The target was a Crp/Fnr family transcriptional regulator from a Rhodocyclaceae bacterium.

Target sequence: MLFFDFFRDDPDLVYLAVDQQLLERDDDNAFMYVLLDGHMALCHGDGHVESLGPGDFFGEEALLAPGPSLVAATAQSTCTLARISHERFLFLVRSSPGFAIDVLRVMSRRLRSRPIGAEHDARGGTR

Starting minibinder: MNKEFELTEEEVLKLKKEAIELAKEVGLPELVEIIEDAYEEYKENGDGKIAIRLLRIAKMILDAKRKRKN

Predicted complex (target, then binder):
Amino acid sequence: MLFFDFFRDDPDLVYLAVDQQLLERDDDNAFMYVLLDGHMALCHGDGHVESLGPGDFFGEEALLAPGPSLVAATAQSTCTLARISHERFLFLVRSSPGFAIDVLRVMSRRLRSRPIGAEHDARGGTR
Amino acid sequence: MNKEFELTEEEVLKLKKEAIELAKEVGLPELVEIIEDAYEEYKENGDGKIAIRLLRIAKMILDAKRKRKN
Repeated sequence: MLFFDFFRDDPDLVYLAVDQQLLERDDDNAFMYVLLDGHMALCHGDGHVESLGPGDFFGEEALLAPGPSLVAATAQSTCTLARISHERFLFLVRSSPGFAIDVLRVMSRRLRSRPIGAEHDARGGTR
Repeated sequence: MNKEFELTEEEVLKLKKEAIELAKEVGLPELVEIIEDAYEEYKENGDGKIAIRLLRIAKMILDAKRKRKN
């Protein structure tokens, strides 16, 4: 996938062990993180939990304005992430015509799969 | 709680319009549909923070590409 090719030679990779927390809520954050391998949980301030897999990213709001994280980000498996600064992001946008499109397509896909706070009228499932 | 960073409905509409015009200007018309869809999601439900973030990032990207063309 072209999106992941942008990070193949990137020396700015982050590795997480299971249960390692990358961000706490309200941590200052200045980076976007792209999940290359593994699974992560994002815990929102209202208690909402969002699950991310390879190809997803988070922290992109920090590219607009660095500031306190609205989420805690925790590894649910071993993870490999690319850490992208504001400057690196703009460089990729300018140097790679497809990069901007890929970022916005991922955001659009995430938007279409809409988290649903009331979706869990439980089935009474045991498992 | 960062309610101070919310955009008004008028500001979101302006952001959408600016992003679409920039997308056409820089030769990326395929982004127009993505921008329109994000705005429609913002209008349709209360989880608009992701949609607004998409629109703001789209504008940032397009501003950066426009400056390169100059």

Every structure and outcome below came from computational prediction, and none was measured at the bench.

## Round 1: N45W/L54F/I57V

In the binder's third helix, Leu54 lay against target Leu104, Met107 and Ser108, and Ile57 against target Glu60, Leu64 and Met107. Asn45, in the second helix, had no lasting contact. The combination was predicted to be severely damaging, and no reliable complex formed. Crowding at 54 or lost packing at 57 could have contributed, but the effects were inseparable.

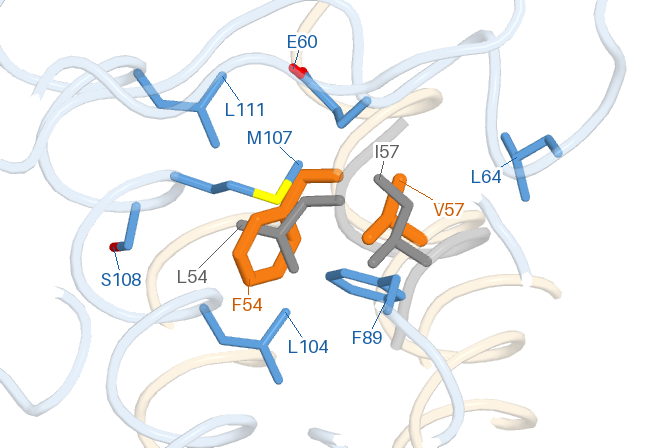
L54F/I57V near target Leu64, Leu104 and Met107, with old side chains gray, new ones orange and target residues blue. Only one of the repeated predictions is pictured each time, with dashes for its possible hydrogen bonds; the text follows the consensus of the predictions, so the two can differ.

## Round 2: I57N

Binder Ile57, between target Glu60, Leu64 and Met107, became asparagine. This ranked far worse, leaving the binder's placement uncertain. A polar amide probably made a poor partner for the leucine and methionine side chains.

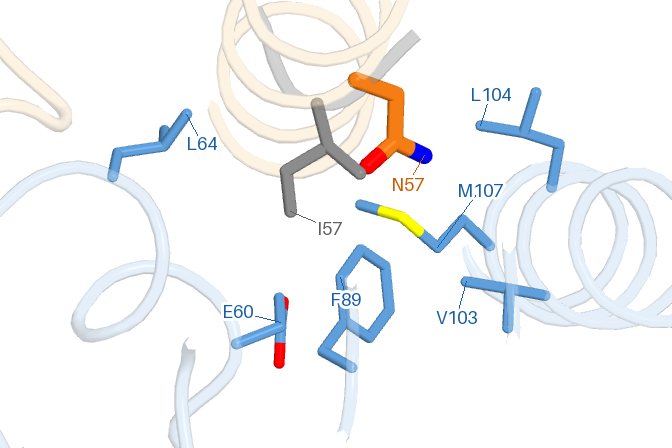
I57N laid onto the earlier pose, near target Glu60, Leu64 and Met107.

## Round 3: E41D/A58N/K65R

Binder Glu41 rested on target Leu111 and Ala58 on target Leu104, while Lys65 touched target Val93 and hydrogen-bonded to its backbone. The result was a predicted loss. Those contacts survived, Asp41 added a salt bridge to target Arg114, and Arg65 reached target Pro97 and the Arg94 backbone. The extra contacts did not explain the decline, though polar Asn58 beside a leucine may have been costly.

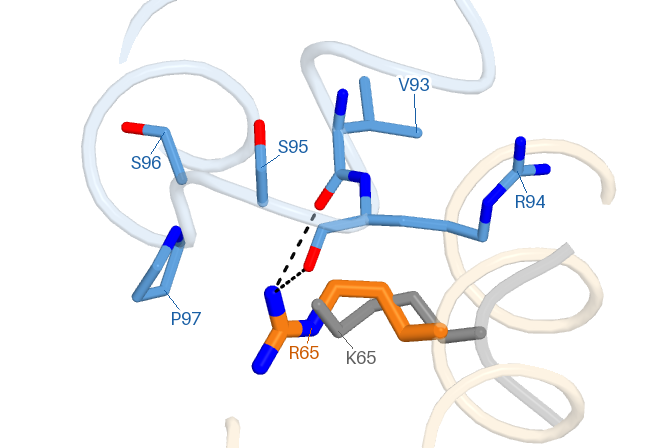
K65R beside target Val93, Arg94 and Pro97.

## Round 4: L54N/I57T/A58I

Binder Leu54, Ile57 and Ala58 together covered target Leu104 and Met107. Replacing all three brought a large predicted loss and no dependable docking. Two polar groups and a bulkier residue at 58 plausibly disrupted this nonpolar patch.

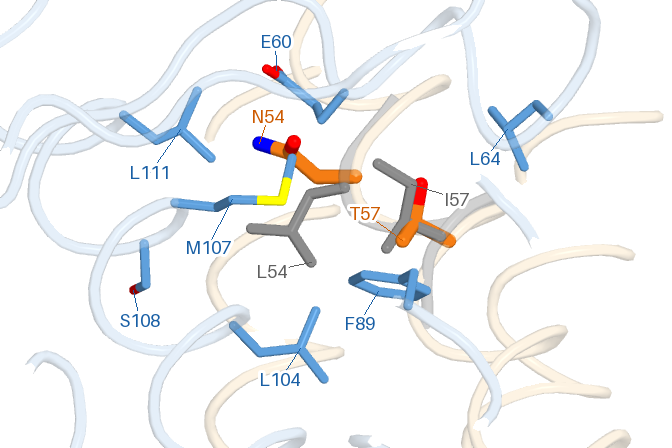
L54N/I57T laid onto the earlier pose, near target Leu64, Leu104 and Met107.

## Round 5: L31K

Leu31, in the binder's second helix, sat against target Ile101 and Leu104. Lysine was predicted to be highly damaging, and the model could not settle on a complex. The likely problem was a charge placed against purely hydrocarbon side chains.

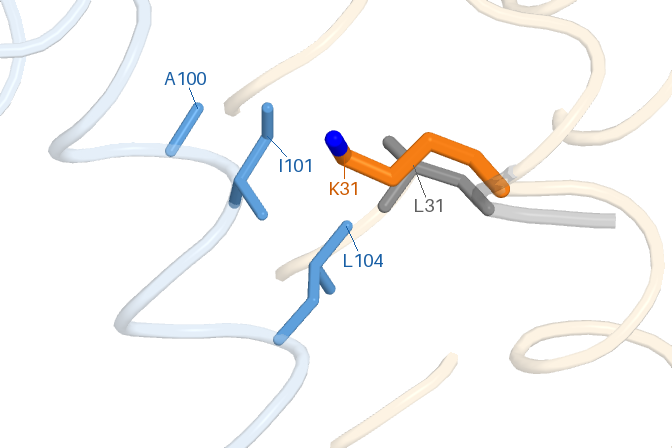
L31K near target Ala100, Ile101 and Leu104.

## Round 6: N2P/I34H/R56Q

Binder Ile34 contacted target Leu104 and Arg105, Arg56 leaned on target Leu64, and Asn2 had no regular partner. The variant ranked worse. His34 kept Arg105 and hydrogen-bonded to target Ser108 but lost Leu104. Gln56 still met Leu64, although binder Met60 no longer did. Trading nonpolar packing for a hydrogen bond may have been unfavorable, but I34H was not tested alone.

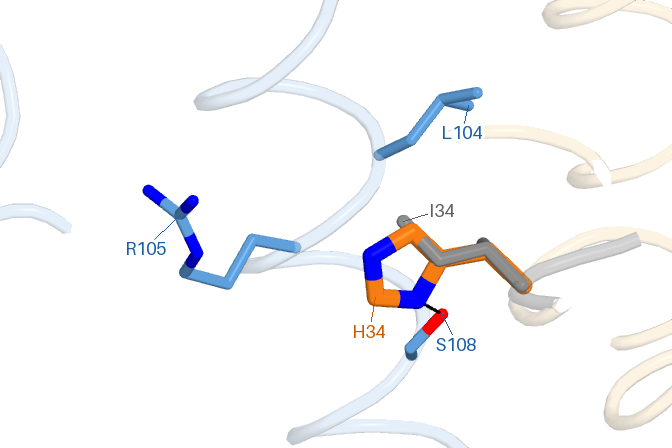
I34H beside target Leu104, Arg105 and Ser108.

## Round 7: R56D

Binder Arg56, which lay along target Leu64, became aspartate. The predicted loss was large, with no trustworthy binding arrangement. Aspartate lacks arginine's long aliphatic stem, and its negative charge may also have been unwelcome near target Glu60 and Glu61.

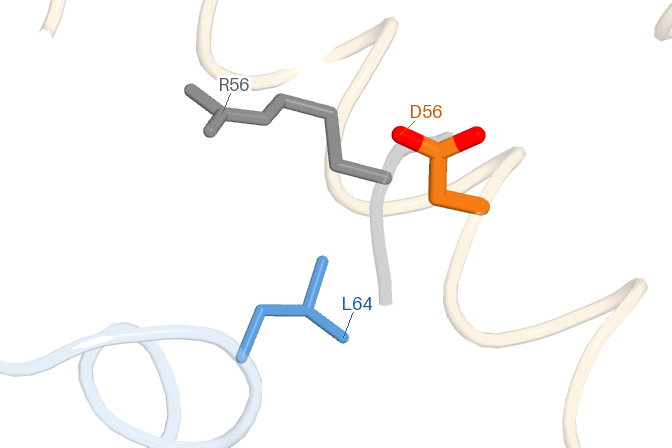
R56D next to target Leu64.

## Round 8: E30I/A58R/K65F

Binder Glu30 touched target Ile101, Ala58 faced target Leu104, and Lys65 bonded to the target's Val93 backbone. The set ranked far below the working design, still the starting sequence, and gave no convincing complex. Arginine may have been too large and charged for position 58, and phenylalanine could not supply lysine's hydrogen bond.

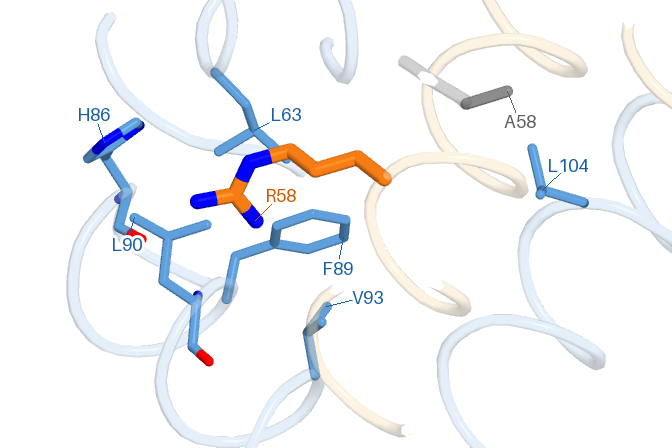
A58R laid onto the earlier pose, near target Phe89, Val93 and Leu104.

## Round 9: I57L

Leucine replaced its isomer at binder position 57, which contacted target Glu60, Leu64 and Met107. It was predicted to be damaging, though less so than asparagine. Leu57 kept all three partners, while binder Met60 shifted from target Leu64 to Leu90. This suggested that side-chain shape mattered here as well as hydrophobicity.

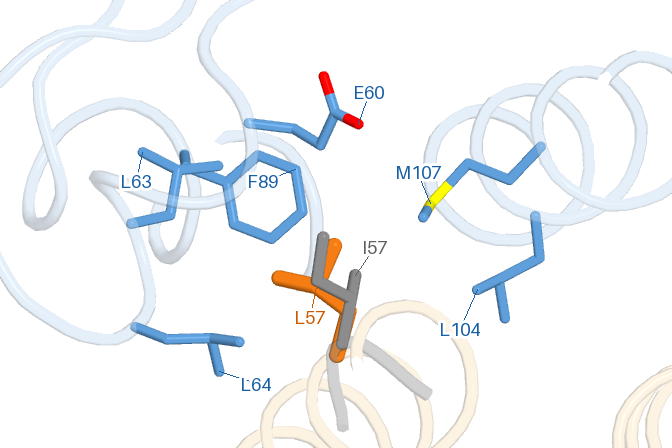
I57L among target Glu60, Leu64 and Met107.

## Round 10: L31Q/R53S/L54F

Binder Leu31 and Leu54 shared target Leu104, and Arg53 stretched across target Glu60, Glu61 and Met107. A steep predicted loss followed, and the binding mode was unresolved. Polarity at 31, shortening at 53 and an aromatic ring at 54 were all possible causes.

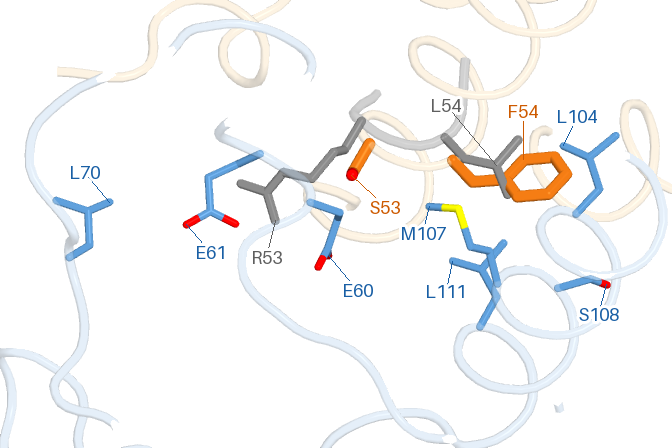
R53S/L54F near target Glu60, Glu61, Leu104 and Met107.

## Round 11: I34R/R53N/I57L

Binder Ile34 met target Leu104 and Arg105, while Arg53 and Ile57 both met target Glu60 and Met107. This variant ranked much worse and could not be placed reliably. I57L alone had cost less, so the other substitutions probably added harm, perhaps by bringing Arg34 close to target Arg105.

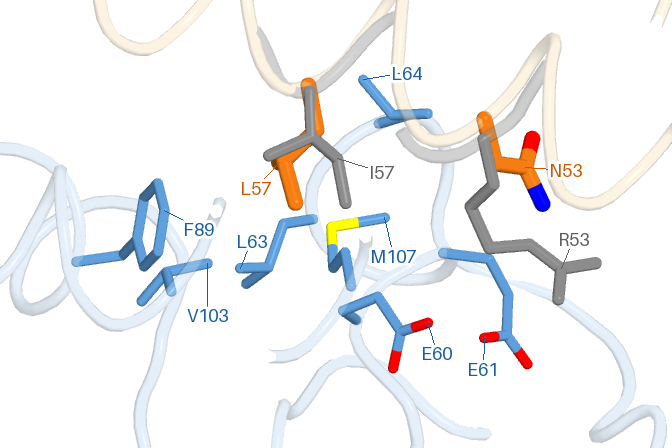
R53N/I57L near target Glu60, Glu61, Leu64 and Met107.

## Round 12: M60P

Met60, within the binder's third helix, nestled against target Leu63, Leu64 and Phe89. Proline was predicted to be very damaging, and no credible complex emerged. Lacking a backbone amide hydrogen, it probably distorted the main binding helix as well as removing methionine's packing.

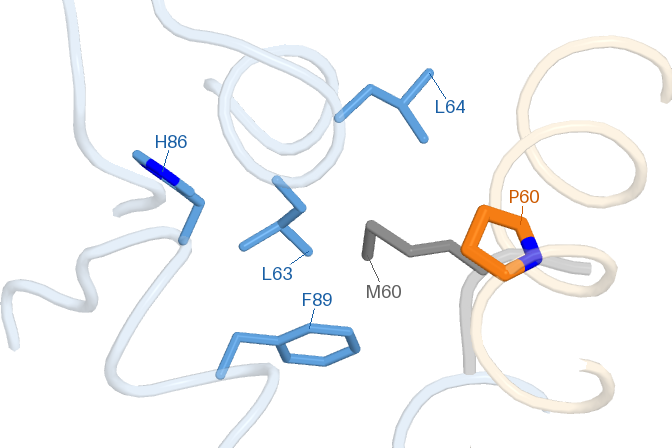
M60P near target Leu63, Leu64 and Phe89.

## Round 13: N45L

Binder Asn45 had no persistent contact with the target. Leucine was predicted to be tolerated, with essentially no change in rank, and was not kept. It only grazed target Leu111, and binder Met60 lost target Leu64. The position seemed too peripheral for added hydrophobicity to help.

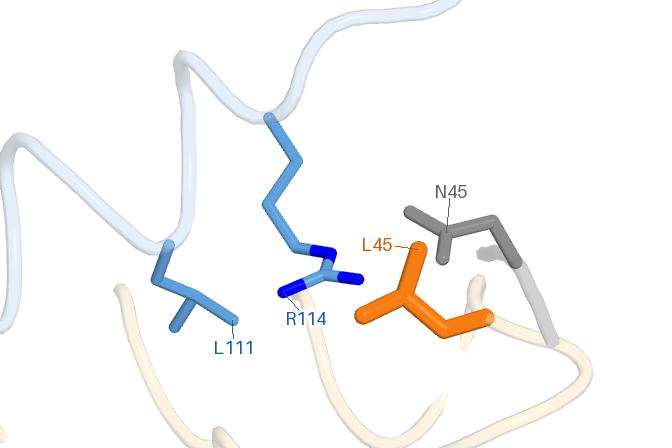
N45L near target Leu111 and Arg114.

## Round 14: A64W

Ala64, in the binder's third helix, only brushed target Leu90, Val93 and Arg94. Tryptophan ranked far worse and left the docking in doubt. Its large indole ring probably exceeded the available space.

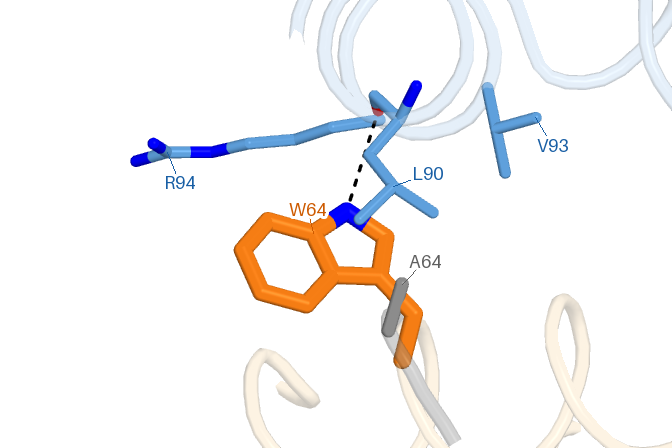
A64W beside target Leu90, Val93 and Arg94.

## Round 15: A64T

The same binder alanine, in faint contact with target Leu90, Val93 and Arg94, became threonine. This was predicted to be advantageous, and the variant became the working design. Thr64 packed against all three residues, apparently filling a small gap that could not hold tryptophan.

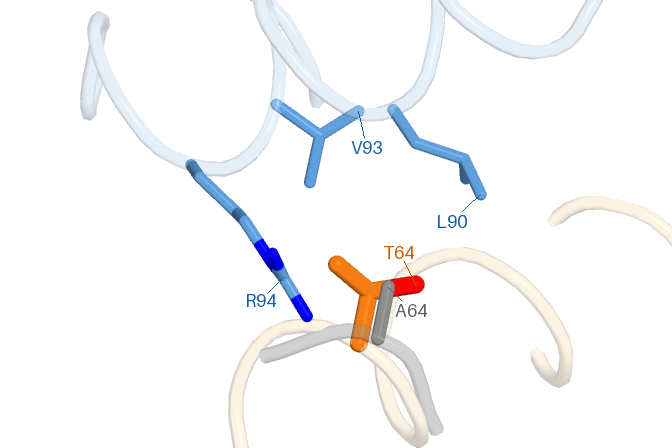
A64T beside target Leu90, Val93 and Arg94.

## Round 16: A38V

Ala38, in the binder's second helix, lightly touched target Leu111. Valine produced a large predicted loss, with no well-defined complex. Unlike position 64, this site may have lacked room for a branched side chain, either against the target or within the binder's own fold.

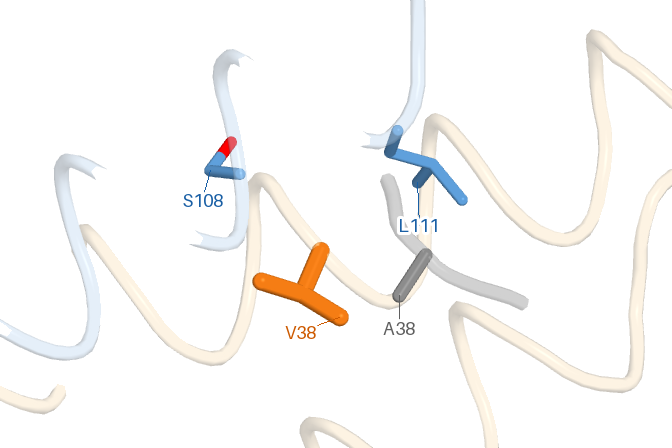
A38V near target Ser108 and Leu111.

## Round 17: D47R/I50Y/K67E

Ile50, early in the binder's third helix, contacted target Leu111. Neither Asp47, in the preceding loop, nor Lys67 had a steady partner. The three substitutions gave a large predicted gain and were all carried into the working design.

Tyr50 spread across target Met107, Arg110, Leu111, Arg114 and Glu119, with a backbone hydrogen bond to Glu119. Arg47 skimmed target Glu119 and His120, Glu67 skimmed target Arg94, and binder Arg53 gained a salt bridge to target Glu61. The tyrosine's broad packing was the likeliest contributor, but it was never isolated, and both charge reversals also put opposite charges near each other.

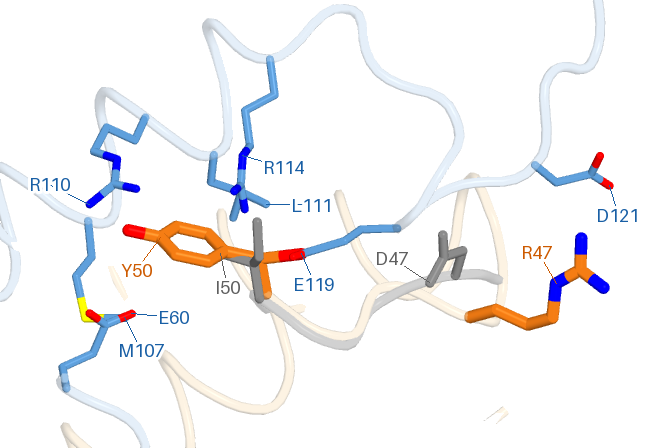
D47R/I50Y near target Met107, Arg110, Leu111, Arg114 and Glu119.

## Round 18: L28E/I52V/M60L

Binder Met60 now lay against target Leu63, Phe89 and Leu90. Loop residue Leu28 just reached target Ile101, and Ile52 made no stable contact. The outcome was predicted to be neutral, so the working design stood. Leu60 kept Phe89 and Leu90 and exchanged Leu63 for target His86, while Glu28 and Val52 had no steady contacts. Binder Ile57 lost target Glu60, and binder Lys65 lost its hydrogen bond. Leucine seemed an adequate nonpolar stand-in for methionine.

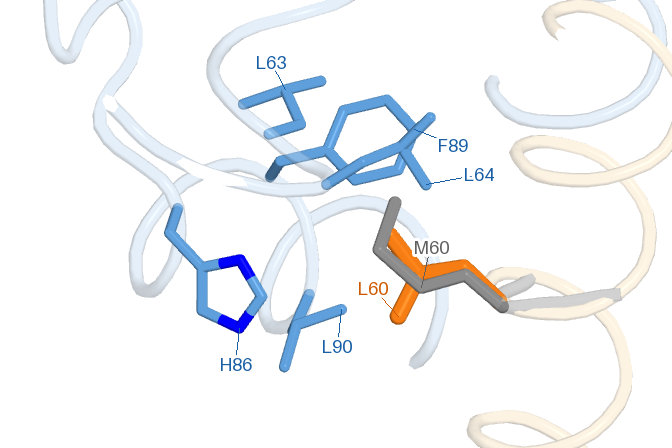
M60L among target Leu63, His86, Phe89 and Leu90.

## Round 19: I20V/R53L/L54I

Binder Arg53 formed salt bridges with target Glu60 and Glu61 and touched Met107, while Leu54 contacted target Leu104, Met107 and Ser108. Ile20, in the first helix, had no consistent target contact. The variant ranked about level and was not adopted.

Leu53 gave up the salt bridges but kept the packing and added target Leu64, while Ile54 lay against target Met107 and Leu111. Binder Tyr50 lost target Arg114 and gained a hydrogen bond to target Glu60. These new contacts may have offset the lost ones.

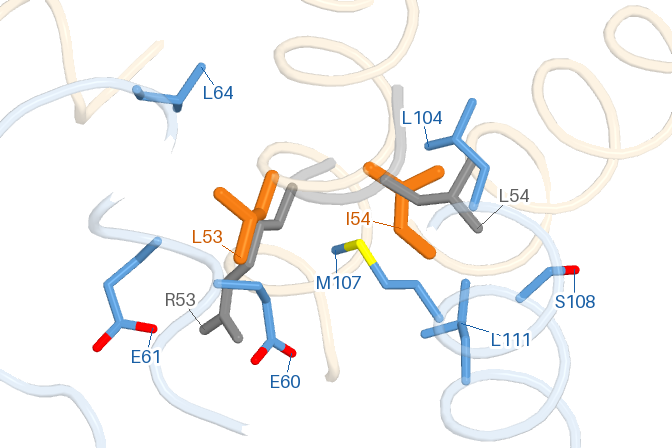
R53L/L54I near target Glu60, Glu61, Leu64, Met107 and Leu111.

## What the predictions favored

The best design was the working design from round 17, carrying D47R/I50Y/A64T/K67E. It ranked far better than the start, and its interface was predicted with confidence.

Final minibinder: MNKEFELTEEEVLKLKKEAIELAKEVGLPELVEIIEDAYEEYKENGRGKYAIRLLRIAKMILDTKRERKN

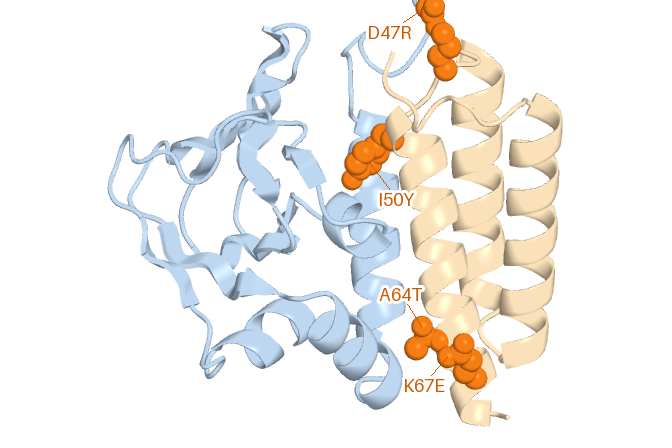
The final complex, with the target pale blue, the binder pale orange and side chains that differ from the start as orange spheres.

The predictions favored a largely nonpolar face on the binder's second and third helices. Leu31, Ile34, Leu54 and Ala58 covered target Leu104 and its neighbors, while Ile57 and Met60 met the patch around target Leu63, Leu64 and Phe89. Binder Ile61, never varied, spanned target Phe89 and Leu104. Position 57 preferred isoleucine even to leucine, whereas 54 and 60 accepted similar aliphatic residues in combined substitutions. Position 64 favored the modest bulk of threonine, and 38 favored alanine over valine.

Around that core, the best design placed tyrosine at 50, against the target stretch from Met107 to Glu119, and paired opposite charges: binder Arg53 with target Glu60 and Glu61, and binder Asp37 with target Arg112. The bridges at 53 appeared replaceable by leucine packing, and arginine was the best residue tried at 56.

The predictions argued against lysine at binder position 31, asparagine at 57, aspartate at 56, proline at 60 and tryptophan at 64. Extra hydrogen bonds or salt bridges did not improve variants that also put polar groups on the nonpolar face.